# Minibinder variants against A-type ATP synthase subunit E

Target, A-type ATP synthase subunit E from Methanococcus maripaludis: MGAEKITSKIVEDANKNAEKILAEALNEKEAILTEAKEEASKKEQAIAKKGEKDAEMTKNRILAEARLSAKKKLLEEREKTIQLTLEKLEEDLVKLPQKEDYKDILLKLIISGVYSVGGGELELLLNKKDFELIDDSTLWALEKEMEDRLKKVTVLKKGEAKSIIGGCIIKTADQTKVSDNSLEATFERNLDSVRAKIAEMLF

Starting minibinder: DNDGEADFFIGLLKMFLEMQKEDVEATKKELEEAKDDGDDDDVEVIEALLEEQEAAVERGEKILEEMIEEAKEAEQ

A model of the two together, with the target as the first chain:
């Protein structure tokens, strides 16, 4: 039985070697597949994270653009409202002389005009109705007040009635200086200040 | 010195405030009409407008009061 024992050993050794080769091949196969799955999972996660980041950036850009557009539209509507208000106020200037405090406004516009031309012999131009509002006693008091303030004799001679909404025009007797404090001129000179204040009152 | 332009400005803004108050009263009338008609969507819109208009009137009254006080202080 020496030959049978030798033959049985050769077959046993071949089977052990075959099992070893197969086990090593299976281990290598499993390692390759595990590594491939891990790599695929990492790529999948990277793609998902990039997509989420890109979506968030796009969302933020769209929201920012929408906020800017809404602000622009709001500012445009505010500008239109301010302009319409200014146009209506200009139309309503004719109502200012009918207000209770108009006489005081007129007197102060006259004082300002006298200061502007520096006193002396002056011509006072009002509309016809406002000449009735400023009586001789009021005019005399104004002349004396201006004489005291300017340290110069000041005379206000009533001129021709002017076709103005209200306020006054003051000329020196030699006609070298003119102050136009009509309501029309005063409104136009102060238009930017009126606009700014109306904007503040509306908004 | 230029008190005349300041008083003109105050007088003009008083007229503007009167216009705003007239708008409030007109809007209150529209609100009552919308309520009588049962127009719930119109009521909501008109109430929002009225609230804004009343806030603007209150703001305008404060601004005008401050301007009047500043003008009085400048005369002293």
């Amino acid at each position: 039985m020496g030959a049978e024992k030798i033959t049985s050993k050769i077959v046993e050794d071949a089977n052990k070697n075959a099992e070893k080769i197969l086990a090593e091949a299976l281990n290598e196969k499993e390692a390759i597949l595990t590594e491939a799955k891990e790599e695929a999972s990492k790529k999948e996660q990277a793609i998902a994270k990039k997509g989420e980041k890109d979506a968030e950036m796009t969302k933020n850009r769209i929201l920012a653009e929408a906020r800017l557009s809404a602000k622009k539209k709001l500012l445009e509507e505010r500008e239109k409202t301010i302009q319409l208000t200014l146009e209506k106020l200009e139309e309503d200037l004719v109502k200012l002389p009918q207000k209770e405090d108009y006489k005081d406004i007129l007197l102060k516009l006259i004082i300002s005009g006298v200061y502007s031309v520096g006193g002396g012999e002056l011509e006072l131009l009002l509309n016809k109705k406002d000449f009735e509002l400023i009586d001789d006693s009021t005019l005399w008091a104004l002349e004396k007040e201006m004489e005291d303030r300017l340290k110069k004799v000041t005379v206000l001679k009533k001129g021709e009635a002017k076709s103005i909404i209200g306020g006054c025009i003051i000329k020196t007797a030699d006609q070298t200086k003119v102050s136009d404090n009509s309501l029309e001129a005063t409104f136009e000179r102060n238009l930017d200040s009126v606009r700014a204040k109306i904007a503040e009152m509306l908004f | 010195d230029n008190d005349g332009e300041a008083d003109f400005f105050i007088g003009l803004l008083k007229m503007f405030l009167e216009m705003q108050k007239e708008d409030v009263e007109a809007t209150k009338k529209e609100l009552e009409e919308a309520k009588d008609d049962g127009d719930d969507d119109d009521v909501e819109v008109i109430e929002a407008l009225l609230e804004e208009q009343e806030a603007a009137v209150e703001r305008g009254e404060k601004i005008l009061e401050e301007m009047i006080e500043e003008a009085k202080e400048a005369e002293q």

All structures and binding outcomes described here were computed rather than measured.

## The N-terminal end of helix 1

The complex between the target and the D7A variant was predicted to be tighter than that of the starting design. On binder helix 1, D7 had formed a salt bridge with target K108. Alanine gave up the charge pairing but stayed against K108 and also met target I105. Nearby, the backbone of binder G4 gained a hydrogen bond to target S112, while binder E5 lost contact with target T186. A small nonpolar group may suit the surface formed by I105 and the hydrocarbon stem of K108 better than a carboxylate does. D7A was carried forward.

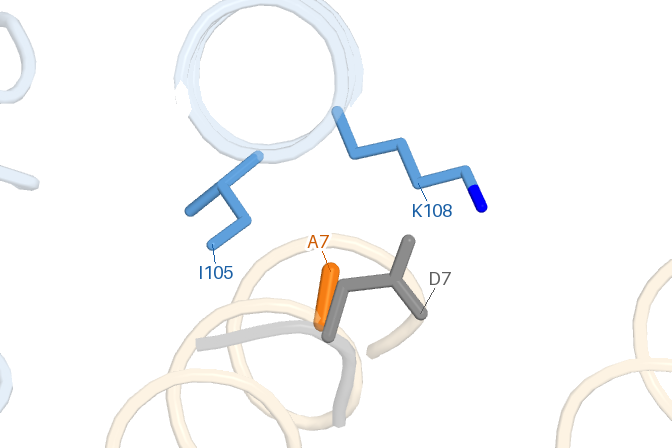
The D7A swap beside target I105 and K108, with the old side chain in gray, the new one in orange and target residues in blue. In every panel, a dashed line is a polar contact in that particular model; only those that persist from model to model count as bonds in the text.

One would expect the F8L variant, compared with the best design so far, to bind more weakly. The ring of binder F8 had spanned a largely hydrophobic pocket formed by target L93, L96, L183, T186 and F187, whereas leucine reached only L183 and T186. Neighboring contacts also shifted, with binder L12 exchanging target V194 for L93. The smaller side chain probably left the pocket underfilled, and F8 was retained.

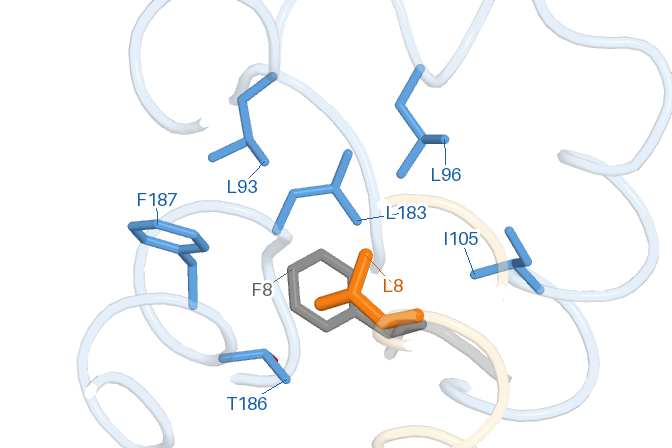
The F8L swap among target L93, L96, I105, L183, T186 and F187.

For D1S, the predicted binding outlook was neutral. At the binder's N-terminal tip, D1 had rested against target Y115 and formed a salt bridge with target R149; serine made no lasting contact. An ion pair at a mobile chain end may contribute little. The swap was not kept.

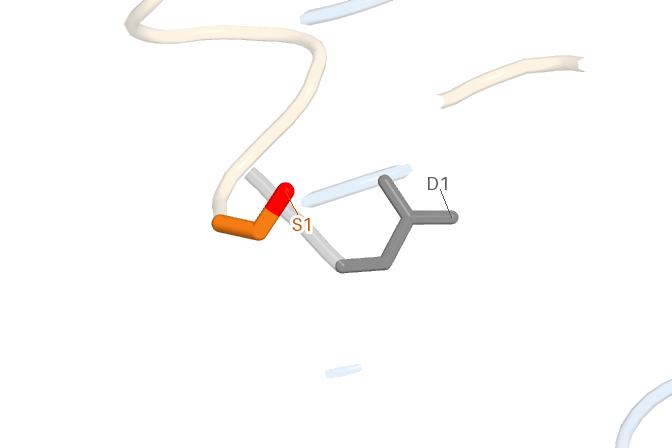
The D1S swap, with the old binder overlaid on the new pose and no target residue near enough to be drawn.

## Surfaces facing target V194 and K99

For A7I+F9V+R59V, computed binding was essentially unchanged from the best design so far. Binder I7 kept target I105 but lost K108, and binder V9 kept target V194 while trading S193 and K197 for N190. On helix 2, binder R59 had hydrogen-bonded to the backbone of target E200 and L202 and lain against F203. Valine, whose side chain cannot form such bonds, only grazed E200. These losses were either cheap or offset, but the swaps were not tested separately. None was kept.

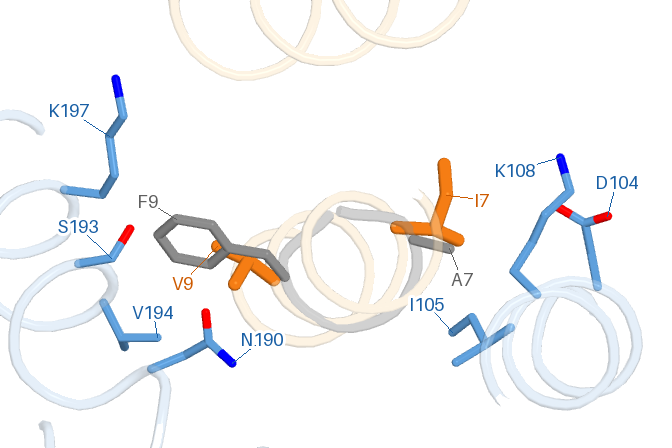
The F9V and A7I swaps near target I105, K108, N190, S193, V194 and K197.

The modelled complex with the E18Y variant was about as tight as that of the best design so far. Binder E18, farther along helix 1, had formed a salt bridge with target K99, and tyrosine found no stable partner. Elsewhere, binder M19 gained contact with target L89, and binder I63 lost target K197. The bridge appeared dispensable, perhaps because water competes for such charges. E18 stayed in place.

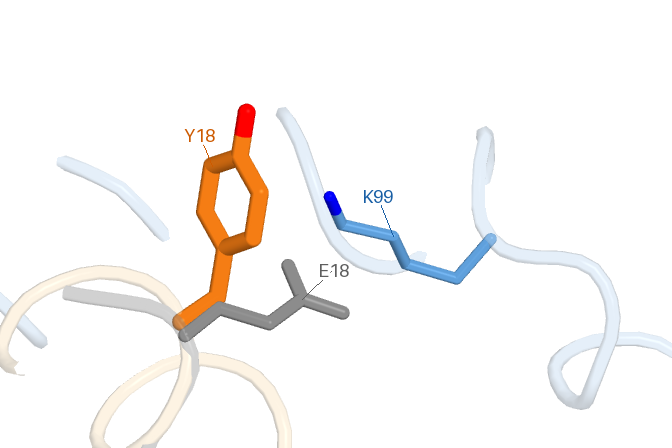
The E18Y swap beside target K99.

The F9M variant would be expected to bind slightly more tightly than the best design so far. Binder F9 had lain across target S193, V194 and K197. Methionine kept S193 and V194, but neither it nor binder I63 now met target K197. No contact was gained that would explain the small benefit, although a flexible side chain may fit this surface more easily than a rigid ring. F9M was carried forward alongside D7A.

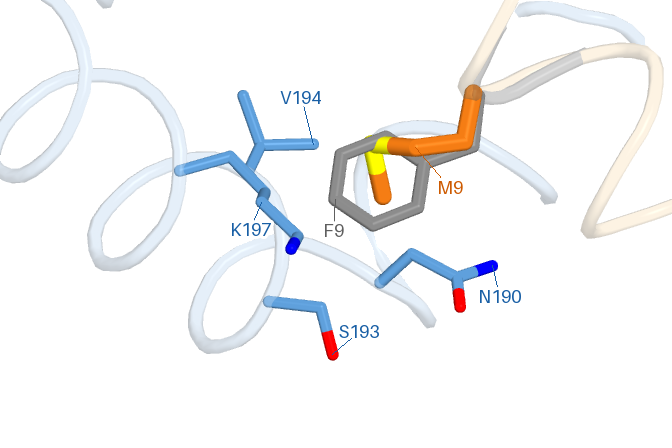
The F9M swap near target N190, S193, V194 and K197.

## The rim around target K108

The computed outlook for D3I was neutral. Binder D3, early in helix 1, had only brushed target K108 and S112, whereas isoleucine settled against K108. Binder E5 also gained target N190, while binder R59 lost target F203. The added nonpolar contact brought no evident net benefit, and the swap was not kept.

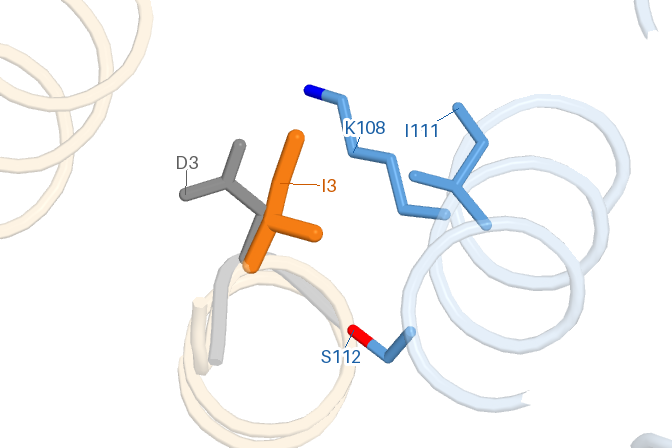
The D3I swap near target K108, I111 and S112.

With E75D, predicted binding was about level with the best design so far. Near the end of binder helix 2, glutamate and the shorter aspartate each formed a salt bridge with target K108. The flexible lysine could presumably accommodate either length. E75 was retained.

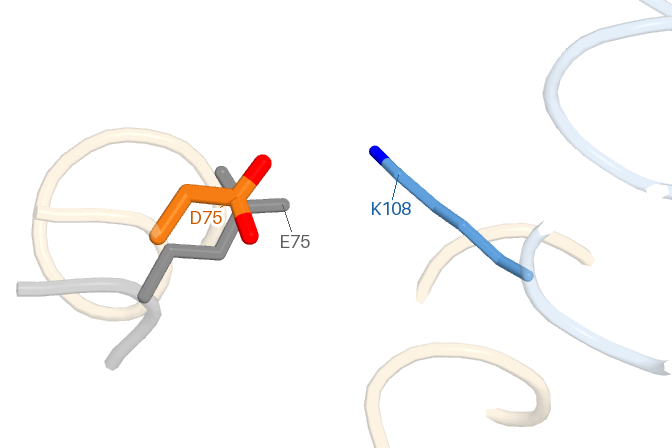
The E75D swap beside target K108.

## The target's C-terminal helix

The L13A+F16L+G60S variant was predicted to form a tighter complex than the best design so far. On helix 1, binder L13 had contacted target K197 and M201, and alanine kept only M201. Binder F16 had reached target T85, L89, M201 and L202, whereas leucine sat against I198 and M201. On helix 2, binder G60 had scarcely met target M201, but serine lay against it and hydrogen-bonded to its backbone.

Binder Q20 also gained a hydrogen bond to the target M201 backbone and a contact with L202. Binder M15 took over target L89 from binder L12 and lost target K95 and K99. The smaller side chains at binder positions 13 and 16 may have let the end of the target helix, where backbone carbonyls are typically free, settle against polar partners. No single swap could be credited, and all three were carried forward.

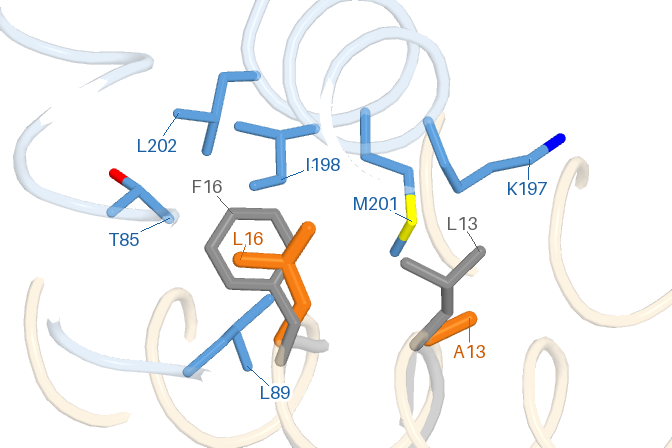
The F16L and L13A swaps among target T85, L89, K197, I198, M201 and L202.

One would expect Q53L+A56S+E75Q, all on helix 2, to bind about as tightly as the best design so far. Binder position 53 had no persistent target contact with either side chain. Binder S56 formed hydrogen bonds to the backbone of target M201 and L202, which alanine had only skimmed, while binder Q75 lost the salt bridge to target K108. The gain and loss may have cancelled, or both may have been small. These swaps were not kept.

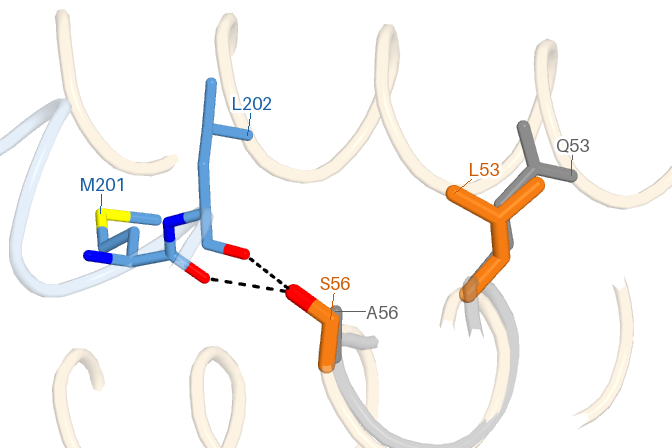
The A56S and Q53L swaps, shown with target M201 and L202.

## The flanks of helix 1

For E5M, the modelled outlook was neutral. Binder E5 had formed a salt bridge with target R189, whereas methionine made only glancing contact with N190 and S193. Binder M9 gained target K197, and binder G4 lost its hydrogen bond to target S112. This bridge, too, seemed nonessential, and the swap was not carried forward.

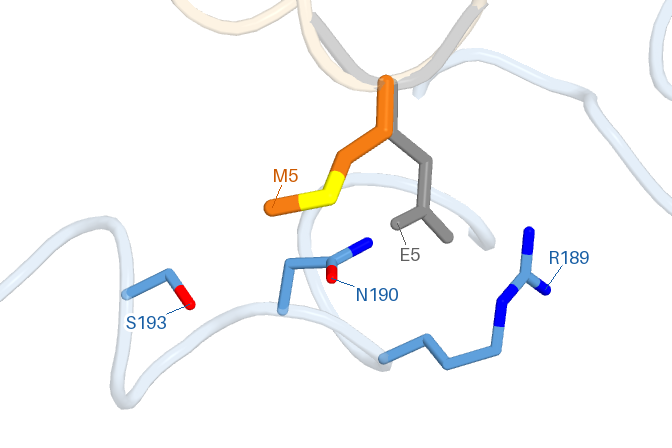
The E5M swap near target R189, N190 and S193.

For M15L, the prediction was no appreciable change from the best design so far. Binder M15 had stretched across target L89, D92 and L96, while the shorter, branched leucine retained only L96. The extra reach of methionine apparently added little. M15 remained.

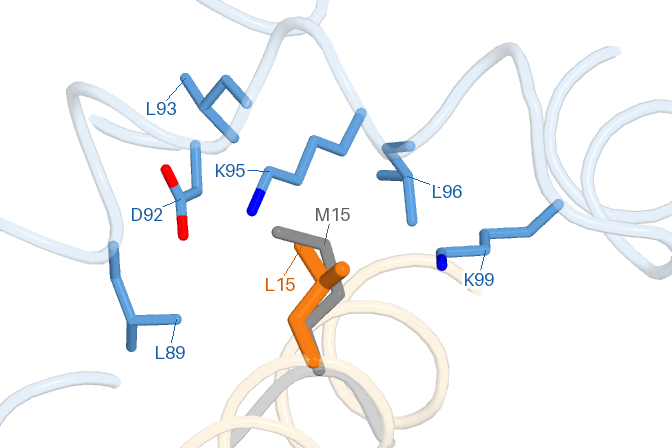
The M15L swap among target L89, D92, L93, K95, L96 and K99.

The G11R complex was computed to be about as tight as that of the best design so far. Binder G11 had hardly reached target L96 and I105. Arginine lay along both and formed salt bridges with target E100 and D101, but also brought its positive charge close to target K99. Binder G4, A7 and M19 lost their respective contacts with target S112, K108 and L89. Repulsion and these losses may have offset the new interactions, and the swap was not kept.

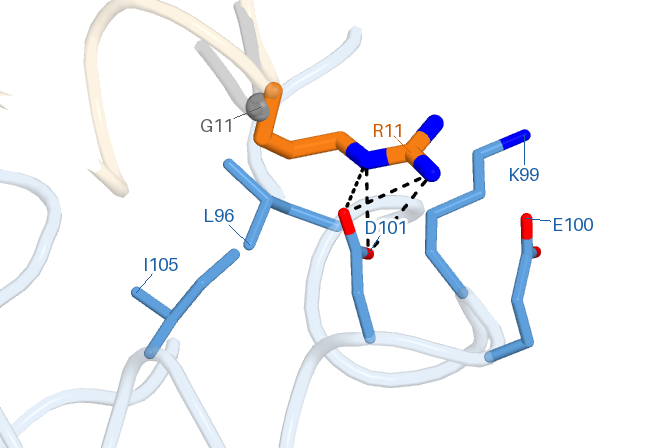
The G11R swap among target L96, K99, E100, D101 and I105.

The G11V variant would be expected to bind about as tightly as the best design so far. Valine made nonpolar contact with target L96 and I105, but binder A7 lost target I105 and K108, and binder G4 again lost its bond to target S112. As with arginine, added bulk at binder position 11 seemed to gain contacts at its neighbors' expense. G11 was retained.

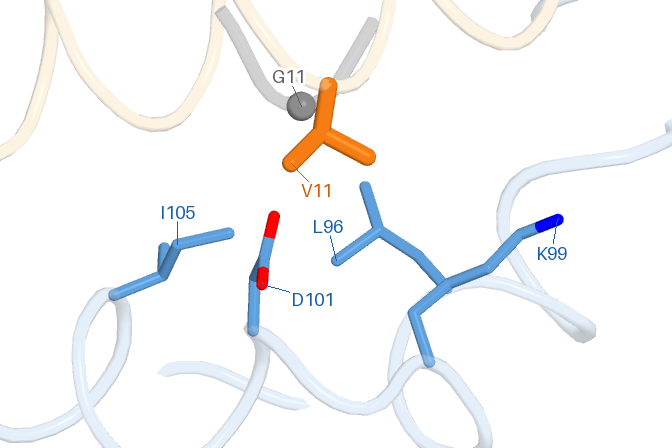
The G11V swap near target L96, K99, D101 and I105.

## The interface as a whole

The best design overall carried D7A+F9M+L13A+F16L+G60S and was predicted, with a confidently modelled interface, to bind far more tightly than the start.

Final minibinder: DNDGEAAFMIGLAKMLLEMQKEDVEATKKELEEAKDDGDDDDVEVIEALLEEQEAAVERSEKILEEMIEEAKEAEQ

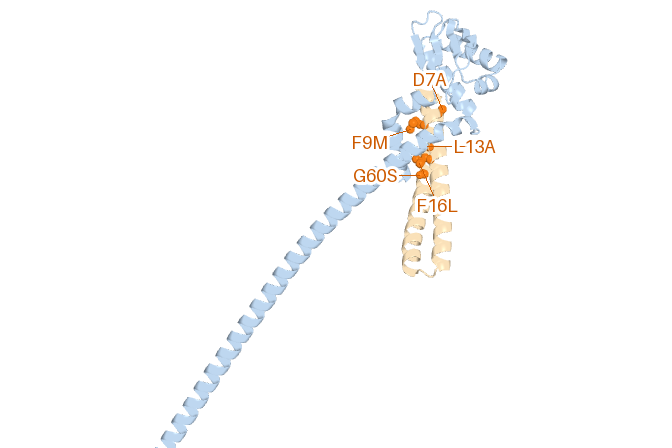
The whole final complex, with the target in pale blue, the binder in pale orange and side chains that differ from the start as orange spheres.

The predictions favored a mostly nonpolar face on binder helix 1, anchored by phenylalanine at position 8 in the pocket lined by target L93, L96, L183, T186 and F187. They preferred alanine to aspartate at binder position 7, beside target I105, and slightly preferred methionine to phenylalanine at position 9, against target V194. Binder L12 also contacted this hydrophobic core but was never varied. Around target M201, they favored binder A13, L16 and S60 as a set, combining smaller nonpolar side chains with a hydrogen-bond donor for the target backbone.

The change to avoid was shrinking the binder's position 8 anchor to leucine. Added bulk at binder position 11 and a nonpolar side chain at position 3 brought no predicted gain, and position 15 accepted methionine or leucine. Variants lacking the salt bridge at binder position 1, 5 or 18 showed little predicted loss, suggesting that close nonpolar fit mattered more for this target than peripheral charge pairs.